Biochemist: The target is a PqqD family protein from Streptosporangiales, and the binder is a nanobody, numbered straight along its chain.
Target sequence: MDLQHFPIREKEVRAYRVDGKTILFRYLDRYQTNEVGGFIVARCDARHTVDDIVLSLMERYEIDRERALGAVTGFLRDMRAKGFLRLTDKNEA
Starting nanobody: QVQLQESGGGSVQAGGSLTLSCAASGYTSSIGTMGWFRQAPGKENEGVAAILIFLDLTTYADSVKGRFTISRDNAKDTVYLRMNSLKPEDTAIYYCASGYKFTLRREKYKYWGQGTQVTVSS

Structure prediction before any mutation:
């Protein structure tokens, strides 16, 4: 996974925040994540690189880079495989 | 609001084992980290173990590494502390706490249980 790429939610995905949780909808598929997953999803906006998200997670939760990198890239791979996001090589603000 | 309730405390001989449970209720979707802390008579409250729930990352105080294991039940909002090879110096009131920093620093934890007593006799 290229750390300088920009995660972005797929166009058809809606994200809702309910009671501190983030719920993603794609057609009939839904996925609920906790606060940590919601933190990552909120930064899948084509304005943060993967590495920007890693650094933000390290600061927010006080975890080391190796753990944060594994967590962010693992989550992004899972969400991409589920069709909720893609990575782009451009800042598409 | 998050409410935390510990259970599983008691008395055991040195070398024995106990497992503590912490059940969370209320707005549990706001929980990022769960921690176990302990306070022995005349000592400061100290961090024992913590787990970052979404990532299942764990950390332990040096004094308990290899003897204690923090874990969680994915189907329930419950965290466990399995304590093996218990020593008299492990005698304390054990507290469950919740927050969002992956740390053993007690000031980073917002919600606290009432505590459960663990007594280890020699």
């Amino acid at each position: 996974m290229d750390l300088q790429h920009f995660p972005i939610r797929e166009k058809e995905v809606r994200a809702y925040r309910v009671d501190g949780k983030t719920i993603l909808f794609r057609y009939l598929d839904r996925y609920q994540t906790n606060e940590v997953g919601g933190f990552i999803v909120a930064r899948c906006d084509a304005r943060h690189t993967v590495d920007d998200i890693v650094l933000s997670l390290m600061e927010r939760y006080e975890i080391d880079r190796e753990r944060a990198l594994g967590a962010v890239t693992g989550f992004l791979r899972d969400m991409r495989a589920k069709g909720f996001l893609r990575l782009t090589d451009k800042n598409e603000a | 609001q998050v409410q935390l309730q510990e259970s599983g405390g008691g008395s055991v001989q040195a070398g024995g084992s106990l497992t503590l449970s912490c059940a969370a209720s209320g707005y549990t979707s706001s929980i990022g980290t769960m921690g176990w802390f302990r306070q022995a008579p005349g000592k400061e409250n100290e961090g024992v173990a913590a787990i970052l729930i979404f990532l299942d990352l764990t950390t332990y105080a040096d004094s308990v590494k290899g003897r204690f294991t923090i874990s969680r039940d994915n189907a329930k909002d419950t965290v466990y502390l399995r304590m093996n090879s218990l020593k008299p110096e492990d005698t304390a009131i054990y507290y469950c706490a919740s927050g969002y920093k992956f740390t053993l620093r007690r000031e980073k934890y917002k919600y606290w249980g009432q505590g459960t007593q663990v007594t280890v006799s020699s």
Nothing here was measured in a lab: the structures are computed, and each effect is called from a structure prediction model's score for the interface. Take L57Y with F102I first. Is that variant a stronger binder than the working design, which for now is the starting nanobody?

Structural biologist: No, weaker, and by a large margin in the prediction. L57 sits in CDR2 and packs against the target's I63 and R67. F102, in CDR3, also packs on I63, while its backbone pairs with the backbone of Y61. The variant has no placement the model trusts, so its new contacts can't be read. One inference is that isoleucine, lacking an aromatic ring, fills the space by I63 less well, but the two changes can't be separated. The starting nanobody remains the working design.

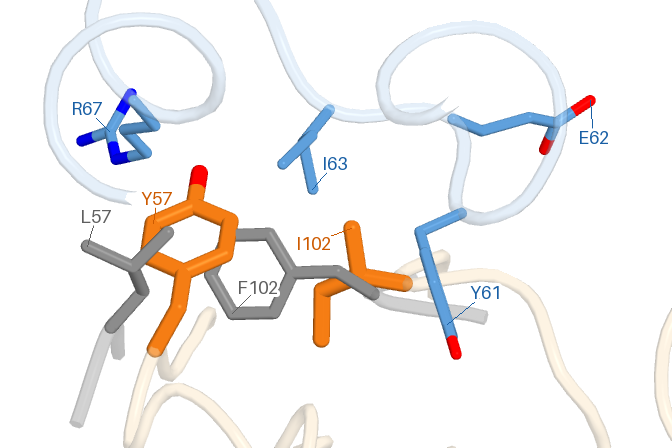
Close-up of L57Y and F102I near target residues Y61, E62, I63 and R67, with the old side chains gray, the new ones orange and the target blue. These views use one predicted model apiece and draw its polar contacts as dashes; the discussion ignores those that don't recur across predictions.

Biochemist: Now F102P with Y109F. Describe the binding consequence.

Structural biologist: Decline, and a large one is predicted. Y109 has no steady contact with the target, so F102 is the likelier source of the trouble, though the pair was tried together. Proline removes the aromatic ring and has no backbone N-H, which may disturb the pairing with Y61. Again the model finds no dependable pose, and the working design is unchanged.

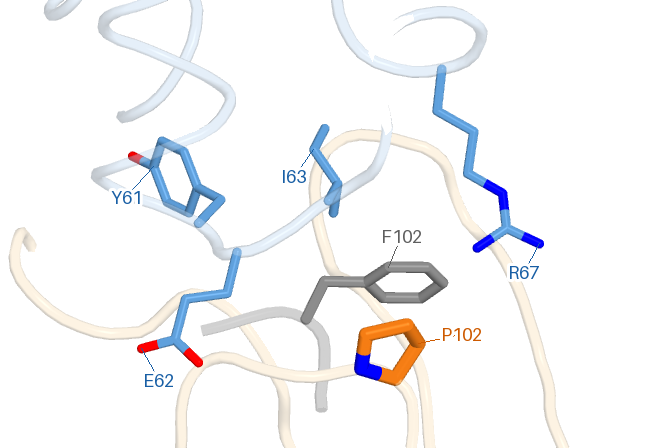
Close-up of F102P beside target residues Y61, E62, I63 and R67.

Biochemist: Real talk, is F54H with T58Q and K101R bad news for binding?

Structural biologist: Yes, predicted binding suffers, plainly but less drastically than in the two variants before. F54 in CDR2 packs on N34 and V36, and T58 only grazes R67. K101 in CDR3 reaches the backbone of E59 and R60 with its side chain and lies along Y61 and E62. Arginine keeps the positive charge but is bulkier, so it may not fit the same spot. Without a reliable pose, none of the three can be singled out. All are dropped.

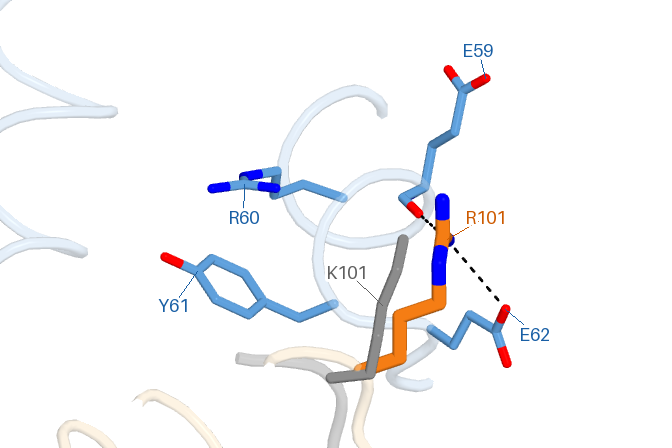
Close-up of K101R with target residues E59, R60, Y61 and E62.

Biochemist: Should I expect F54N with K101S to leave binding intact, or change it?

Structural biologist: Change it, for the worse, and the predicted loss is large. Asparagine gives up the greasy surface that F54 lays on V36, and serine is too short to reach as far as K101 does, besides having no charge. Either could plausibly hurt. The variant's pose is too uncertain to say which matters more, and the working design still has F54 and K101.

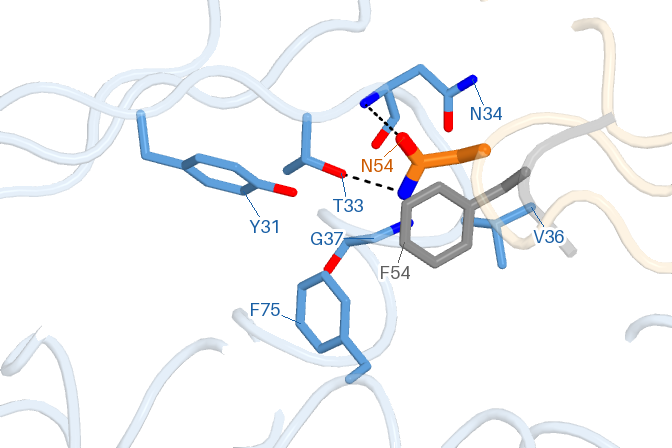
Close-up of F54N with target residues Y31, T33, N34, V36, G37 and F75.

Biochemist: Next, L52I, F54W and F102L together. Is this variant a stronger binder than the working design?

Structural biologist: No, weaker; the model expects a large drop. L52 in CDR2 packs on Y61, F54 on N34 and V36, and F102 on I63. All three replacements are still hydrophobic, so greasiness alone doesn't seem to be enough. Shape and size may matter here, but the model can't place the variant with confidence, and the blame stays shared. The working design is kept.

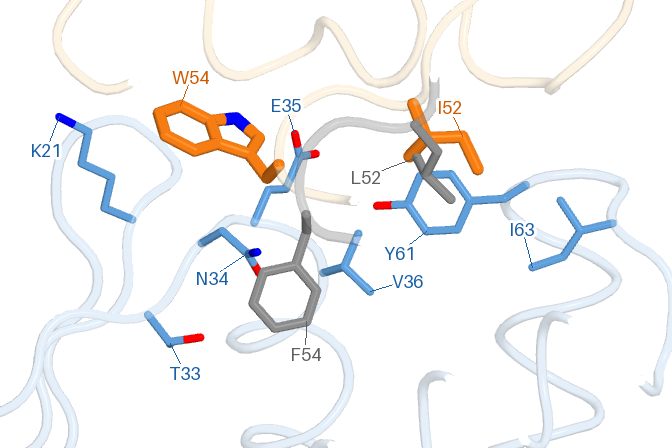
Close-up of L52I and F54W with target residues K21, T33, N34, E35, V36, Y61 and I63.

Biochemist: Then L52F, I53V, L57F and R106P. A verdict on the consequence?

Structural biologist: Improvement, a plain one by prediction. L52 touched only Y61, whereas F52 covers V36, Y61 and I63. V53 gains a backbone hydrogen bond to N34. F57 stays against R67 but gives up I63, and F54 shifts from N34 towards I40 and A71. Position 106 has no steady contact before or after. The wider reach of the ring at 52 is a reasonable explanation, though the four changes arrived together. All four are carried into the new working design.

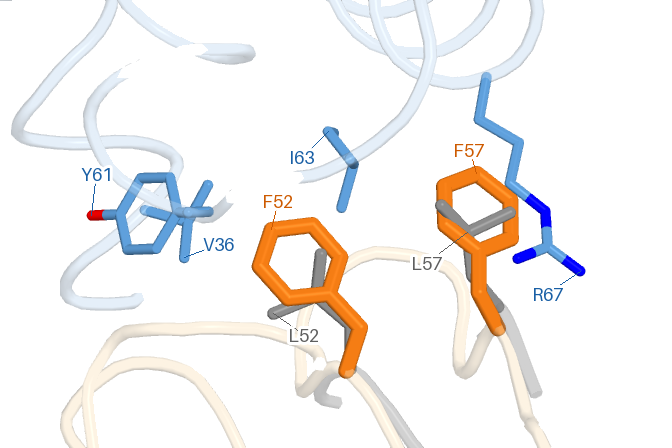
Close-up of L52F and L57F with target residues V36, Y61, I63 and R67.

Biochemist: On that new background, is Y27F with F54I and T58S bad news?

Structural biologist: Yes, predicted binding suffers badly. F54 now packs across V36, G37, I40, A71 and F75, a broad greasy patch. Isoleucine is smaller and has no ring, so it probably covers less of it. Y27 in CDR1 and T58 make only glancing contacts, with D19 and G20 and with R67 respectively. The pose is unreliable, so that remains a guess, and none of the three changes is kept.

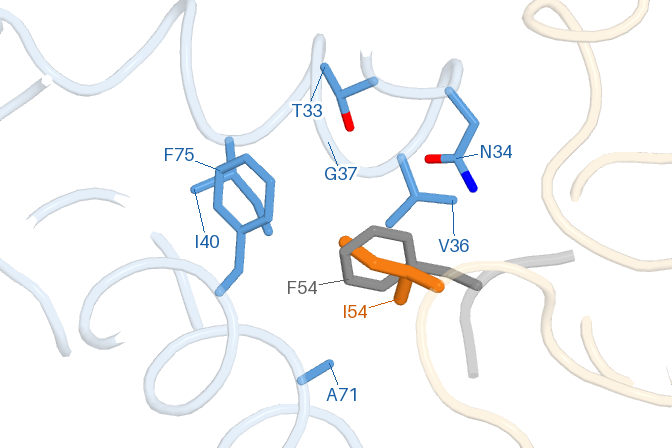
Close-up of F54I with target residues T33, N34, V36, G37, I40, A71 and F75.

Biochemist: Should I expect Y27N, G32Y and K101Y to change binding?

Structural biologist: Change it, for the worse, with a large predicted loss. G32 in CDR1 lies close to V36 and Y61, where a tyrosine adds a lot of bulk. K101Y also removes a positive charge that sits beside E62 and a side chain that bonds to the backbone of E59 and R60. Both are plausible causes, but no trustworthy pose tells them apart. The working design stands.

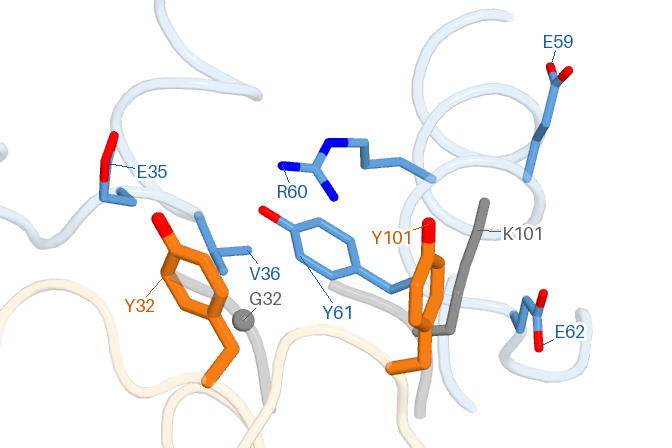
Close-up of G32Y and K101Y with target residues E35, V36, E59, R60, Y61 and E62.

Biochemist: What about F54L, Y100Q and K110E? Is it a stronger binder than the working design?

Structural biologist: Yes, stronger, by a plain margin in the prediction. L54 gives up G37, I40, A71 and F75, but packs on N34, E35, V36 and Y61, and its backbone bonds to N34, a bond that V53 loses. F57 regains I63. Y100, which packed on R60 and Y61, becomes a glutamine that only brushes them, and position 110 makes no steady contact. The smaller leucine may let the loop settle closer to N34, but the credit belongs to the set. All three changes join the working design.

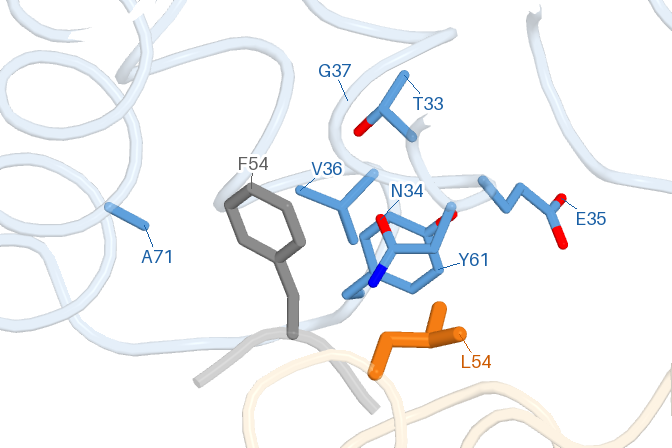
Close-up of F54L with target residues T33, N34, E35, V36, G37, Y61 and A71.

Biochemist: Now F52Q, K101R and K108E. One word?

Structural biologist: Decline, and the model makes it a large one. F52 packs on V36 and Y61, a poor setting for a polar glutamine. K108 in CDR3 forms a salt bridge with E62, and glutamate there would set two negative charges near each other. K101R again swaps one positive side chain for another. Charge repulsion is a fair suspicion, not a proven cause, since the pose is unclear. Nothing is carried forward.

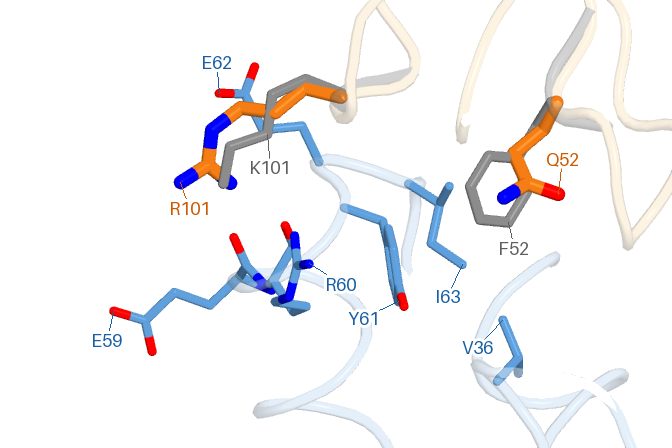
The F52Q and K101R changes laid onto the earlier design's pose, with target residues V36, E59, R60, Y61, E62 and I63.

Biochemist: Real talk, is Y27Q with S29P, L54Y and F102L bad news?

Structural biologist: Yes, predicted binding suffers heavily. Y27 and S29 sit lightly beside D19, so the more substantial contacts at stake are those of L54, around N34 to V36 and Y61, and of F102, on I63 and R67. Tyrosine is much larger than leucine and may crowd that first site. With four changes and no dependable pose, that is only a suggestion. The working design holds.

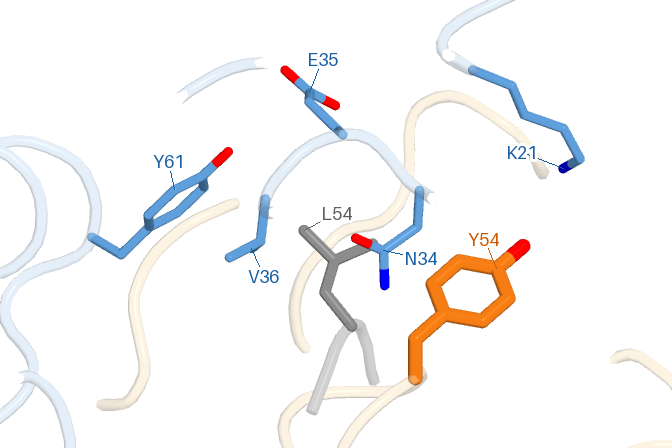
The L54Y change laid onto the earlier design's pose, with target residues K21, N34, E35, V36 and Y61.

Biochemist: Should S29I with F52W leave binding intact?

Structural biologist: No, expect a change for the worse, again large in the prediction. Tryptophan is aromatic like F52 but bigger, so it may be too bulky for the space by V36 and Y61. S29I also replaces a small polar residue near the acidic D19 with a greasy one. The model offers no firm pose to choose between them, and both residues revert.

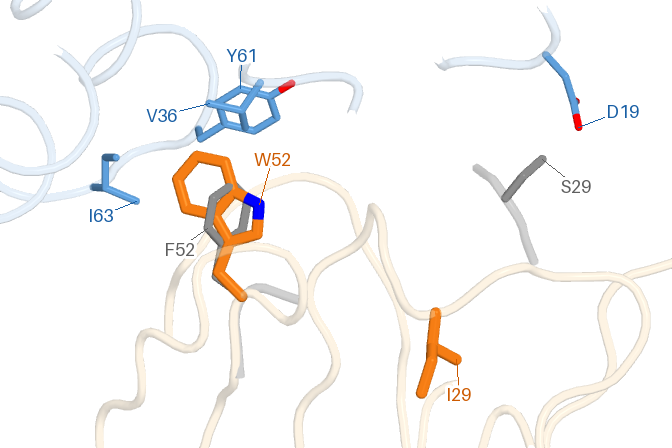
The S29I and F52W changes laid onto the earlier design's pose, with target residues D19, V36, Y61 and I63.

Biochemist: Try F52L, L54F and F57L. Is this variant a stronger binder than the working design?

Structural biologist: No, weaker, and far weaker as predicted, although this time the contacts can be read. L52 still covers V36 and Y61 and adds I63, and L57 keeps I63 and R67. F54 moves onto Y31, T33, N34, G37 and F75, losing the backbone bond to N34 and the packing on E35, V36 and Y61. S29 even gains a hydrogen bond to the backbone of D19. The lost bond may contribute, but the contacts don't fully explain so large a drop. The working design is unchanged.

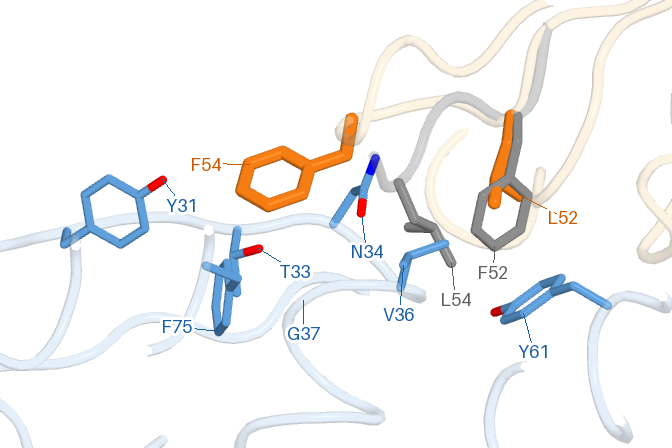
The old binder laid onto the new pose, showing F52L and L54F with target residues Y31, T33, N34, V36, G37, Y61 and F75.

Biochemist: F52N, F57T and F102P: one word?

Structural biologist: Decline, with a large loss predicted. Three aromatic side chains go at once, from positions that pack on V36, Y61, I63 and R67. Losing that much hydrophobic surface is a likely reason, though the shares of each can't be divided and the pose is not credible enough to inspect. All three phenylalanines stay.

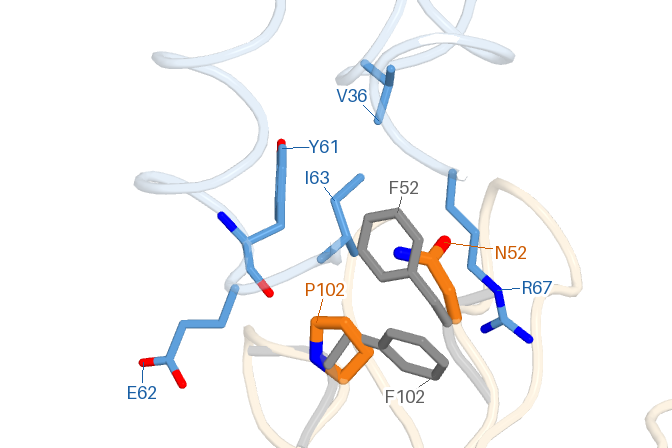
The F52N and F102P changes laid onto the earlier design's pose, with target residues V36, Y61, E62, I63 and R67.

Biochemist: Is F102L with T103H bad news for binding?

Structural biologist: Yes, the prediction is a large loss. T103 only skims E62, so F102L is the prime suspect, though not isolated. Leucine is hydrophobic but has no flat ring to lay against I63 and R67. The model again gives no firm placement, and the working design keeps F102 and T103.

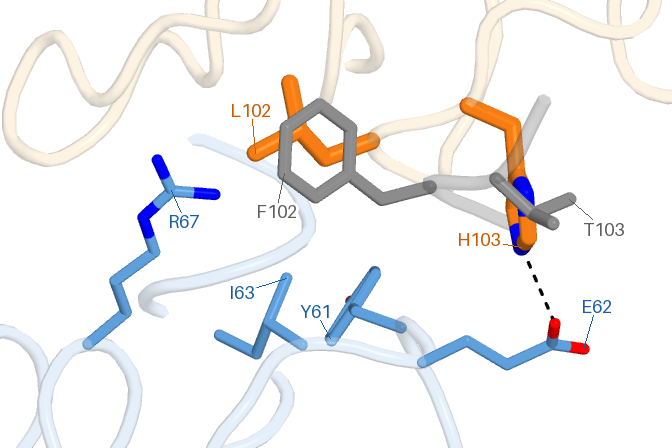
Close-up of F102L and T103H with target residues Y61, E62, I63 and R67.

Biochemist: Should I expect L55I, F57W and T58S to change binding?

Structural biologist: Change it, for the worse, and by a lot according to the model. I55 trades V36 for A71, W57 trades I63 for A71, and S58 loses the backbone bond to R67 that T58 made. L54 loses its own backbone bond to N34. CDR1 gains contacts with D19 and K21, yet the prediction still falls. The larger tryptophan may push the loop out of place. The working design carries on without these changes.

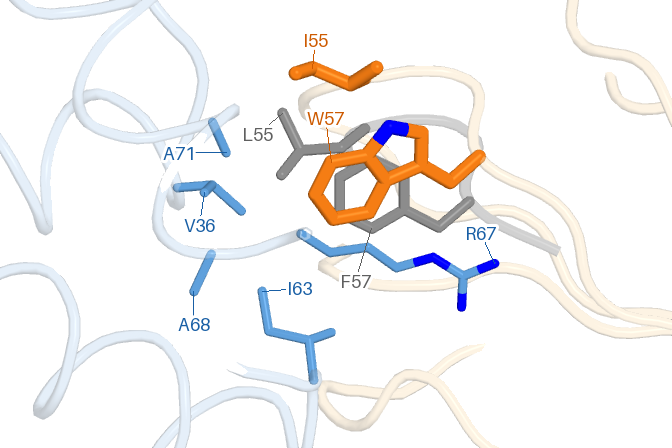
Close-up of L55I and F57W with target residues V36, I63, R67, A68 and A71.

Biochemist: Then F57D with K101Y. Is it a stronger binder than the working design?

Structural biologist: No, weaker, with a large predicted deficit. Aspartate could in principle attract R67, but it gives up the hydrophobic packing on I63. K101Y loses the positive charge near E62. Either fits the result, and no reliable pose separates them, so F57 and K101 are retained.

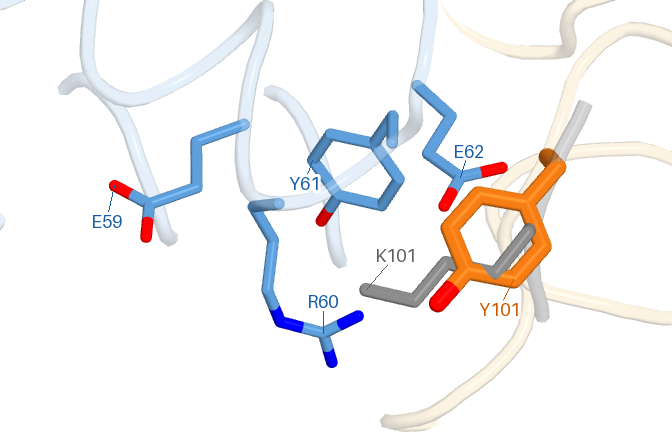
Close-up of K101Y with target residues E59, R60, Y61 and E62.

Biochemist: L54H with T58L: one word?

Structural biologist: Improvement, a plain one in the prediction. H54 keeps the backbone bond to N34 and still packs on E35 and V36, while letting go of Y61. L58 keeps its backbone bond to R67. Histidine's polar ring may suit the mixed surroundings of N34 and E35, but the contacts barely change and don't really account for the gain. Both changes enter the working design.

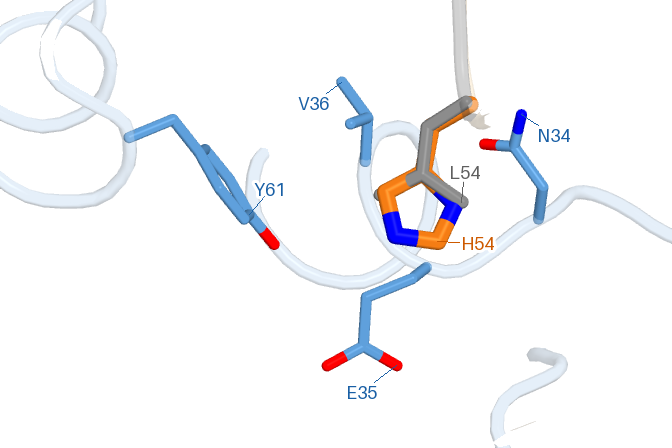
Close-up of L54H with target residues N34, E35, V36 and Y61.

Biochemist: Finally, H54F, F57L, L58T and K108R. Is that bad news?

Structural biologist: Yes, predicted binding drops a long way. F54 packs on N34, V36, I40 and F75, but the backbone bond to N34 is gone. L57 keeps R67 and loses I63. T58 keeps its backbone bond, R108 keeps the salt bridge with E62, and Q100 gains a hydrogen bond to R60. The losses at 54 and 57 are the likelier reasons, though not separable. The working design is not replaced.

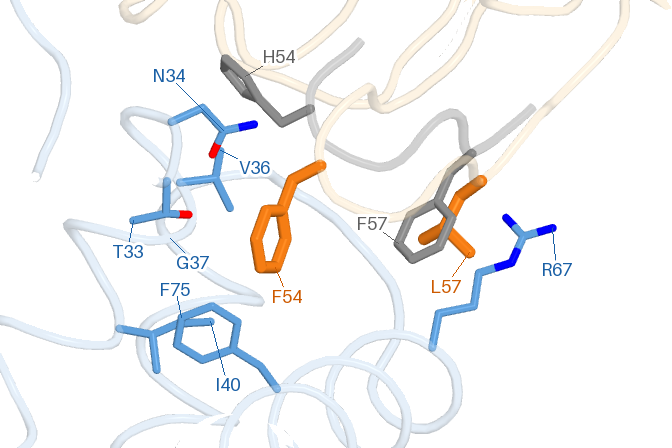
Close-up of H54F and F57L with target residues T33, N34, V36, G37, I40, R67 and F75.

Biochemist: Which design is best overall?

Structural biologist: The L54H, T58L variant, predicted to bind far more strongly than the starting nanobody.
Final nanobody: QVQLQESGGGSVQAGGSLTLSCAASGYTSSIGTMGWFRQAPGKENEGVAAIFVHLDFLTYADSVKGRFTISRDNAKDTVYLRMNSLKPEDTAIYYCASGQKFTLRPEKYEYWGQGTQVTVSS

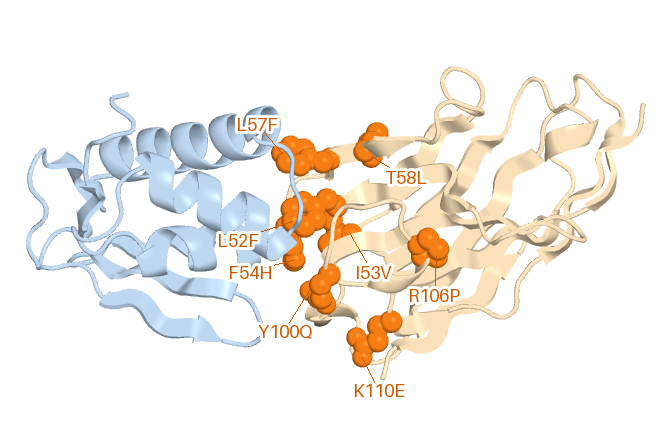
The whole final complex, target pale blue and binder pale orange, with the side chains that differ from the start as orange spheres.

Biochemist: So what does this target want from a binder?

Structural biologist: The predictions favor a hydrophobic core with polar and charged contacts around it. Phenylalanine is the best choice seen at 52, against V36, Y61 and I63, and at 57, against I63 and R67. Smaller, larger and polar replacements at both lost, always in company. F102 should stay, since every variant that replaced it lost, even with leucine.

Position 54 depends on its background. Histidine lost in the starting design alongside other changes, yet is part of the best one. Leucine also did well, and both hold a backbone bond to N34. Returning to phenylalanine later went with large losses.

Around the core, keep lysine at 101, where arginine, serine and tyrosine all came with losses, and a positive charge at 108 to meet E62. R105 pairs with E62 too in the final model. A small polar S29 suits D19, and L58 is favored only together with H54.

Avoid proline at 102, acid at 108, and polar swaps at 52 or 57. Don't judge by contact lists alone either: some variants kept many contacts and were still predicted to be much weaker.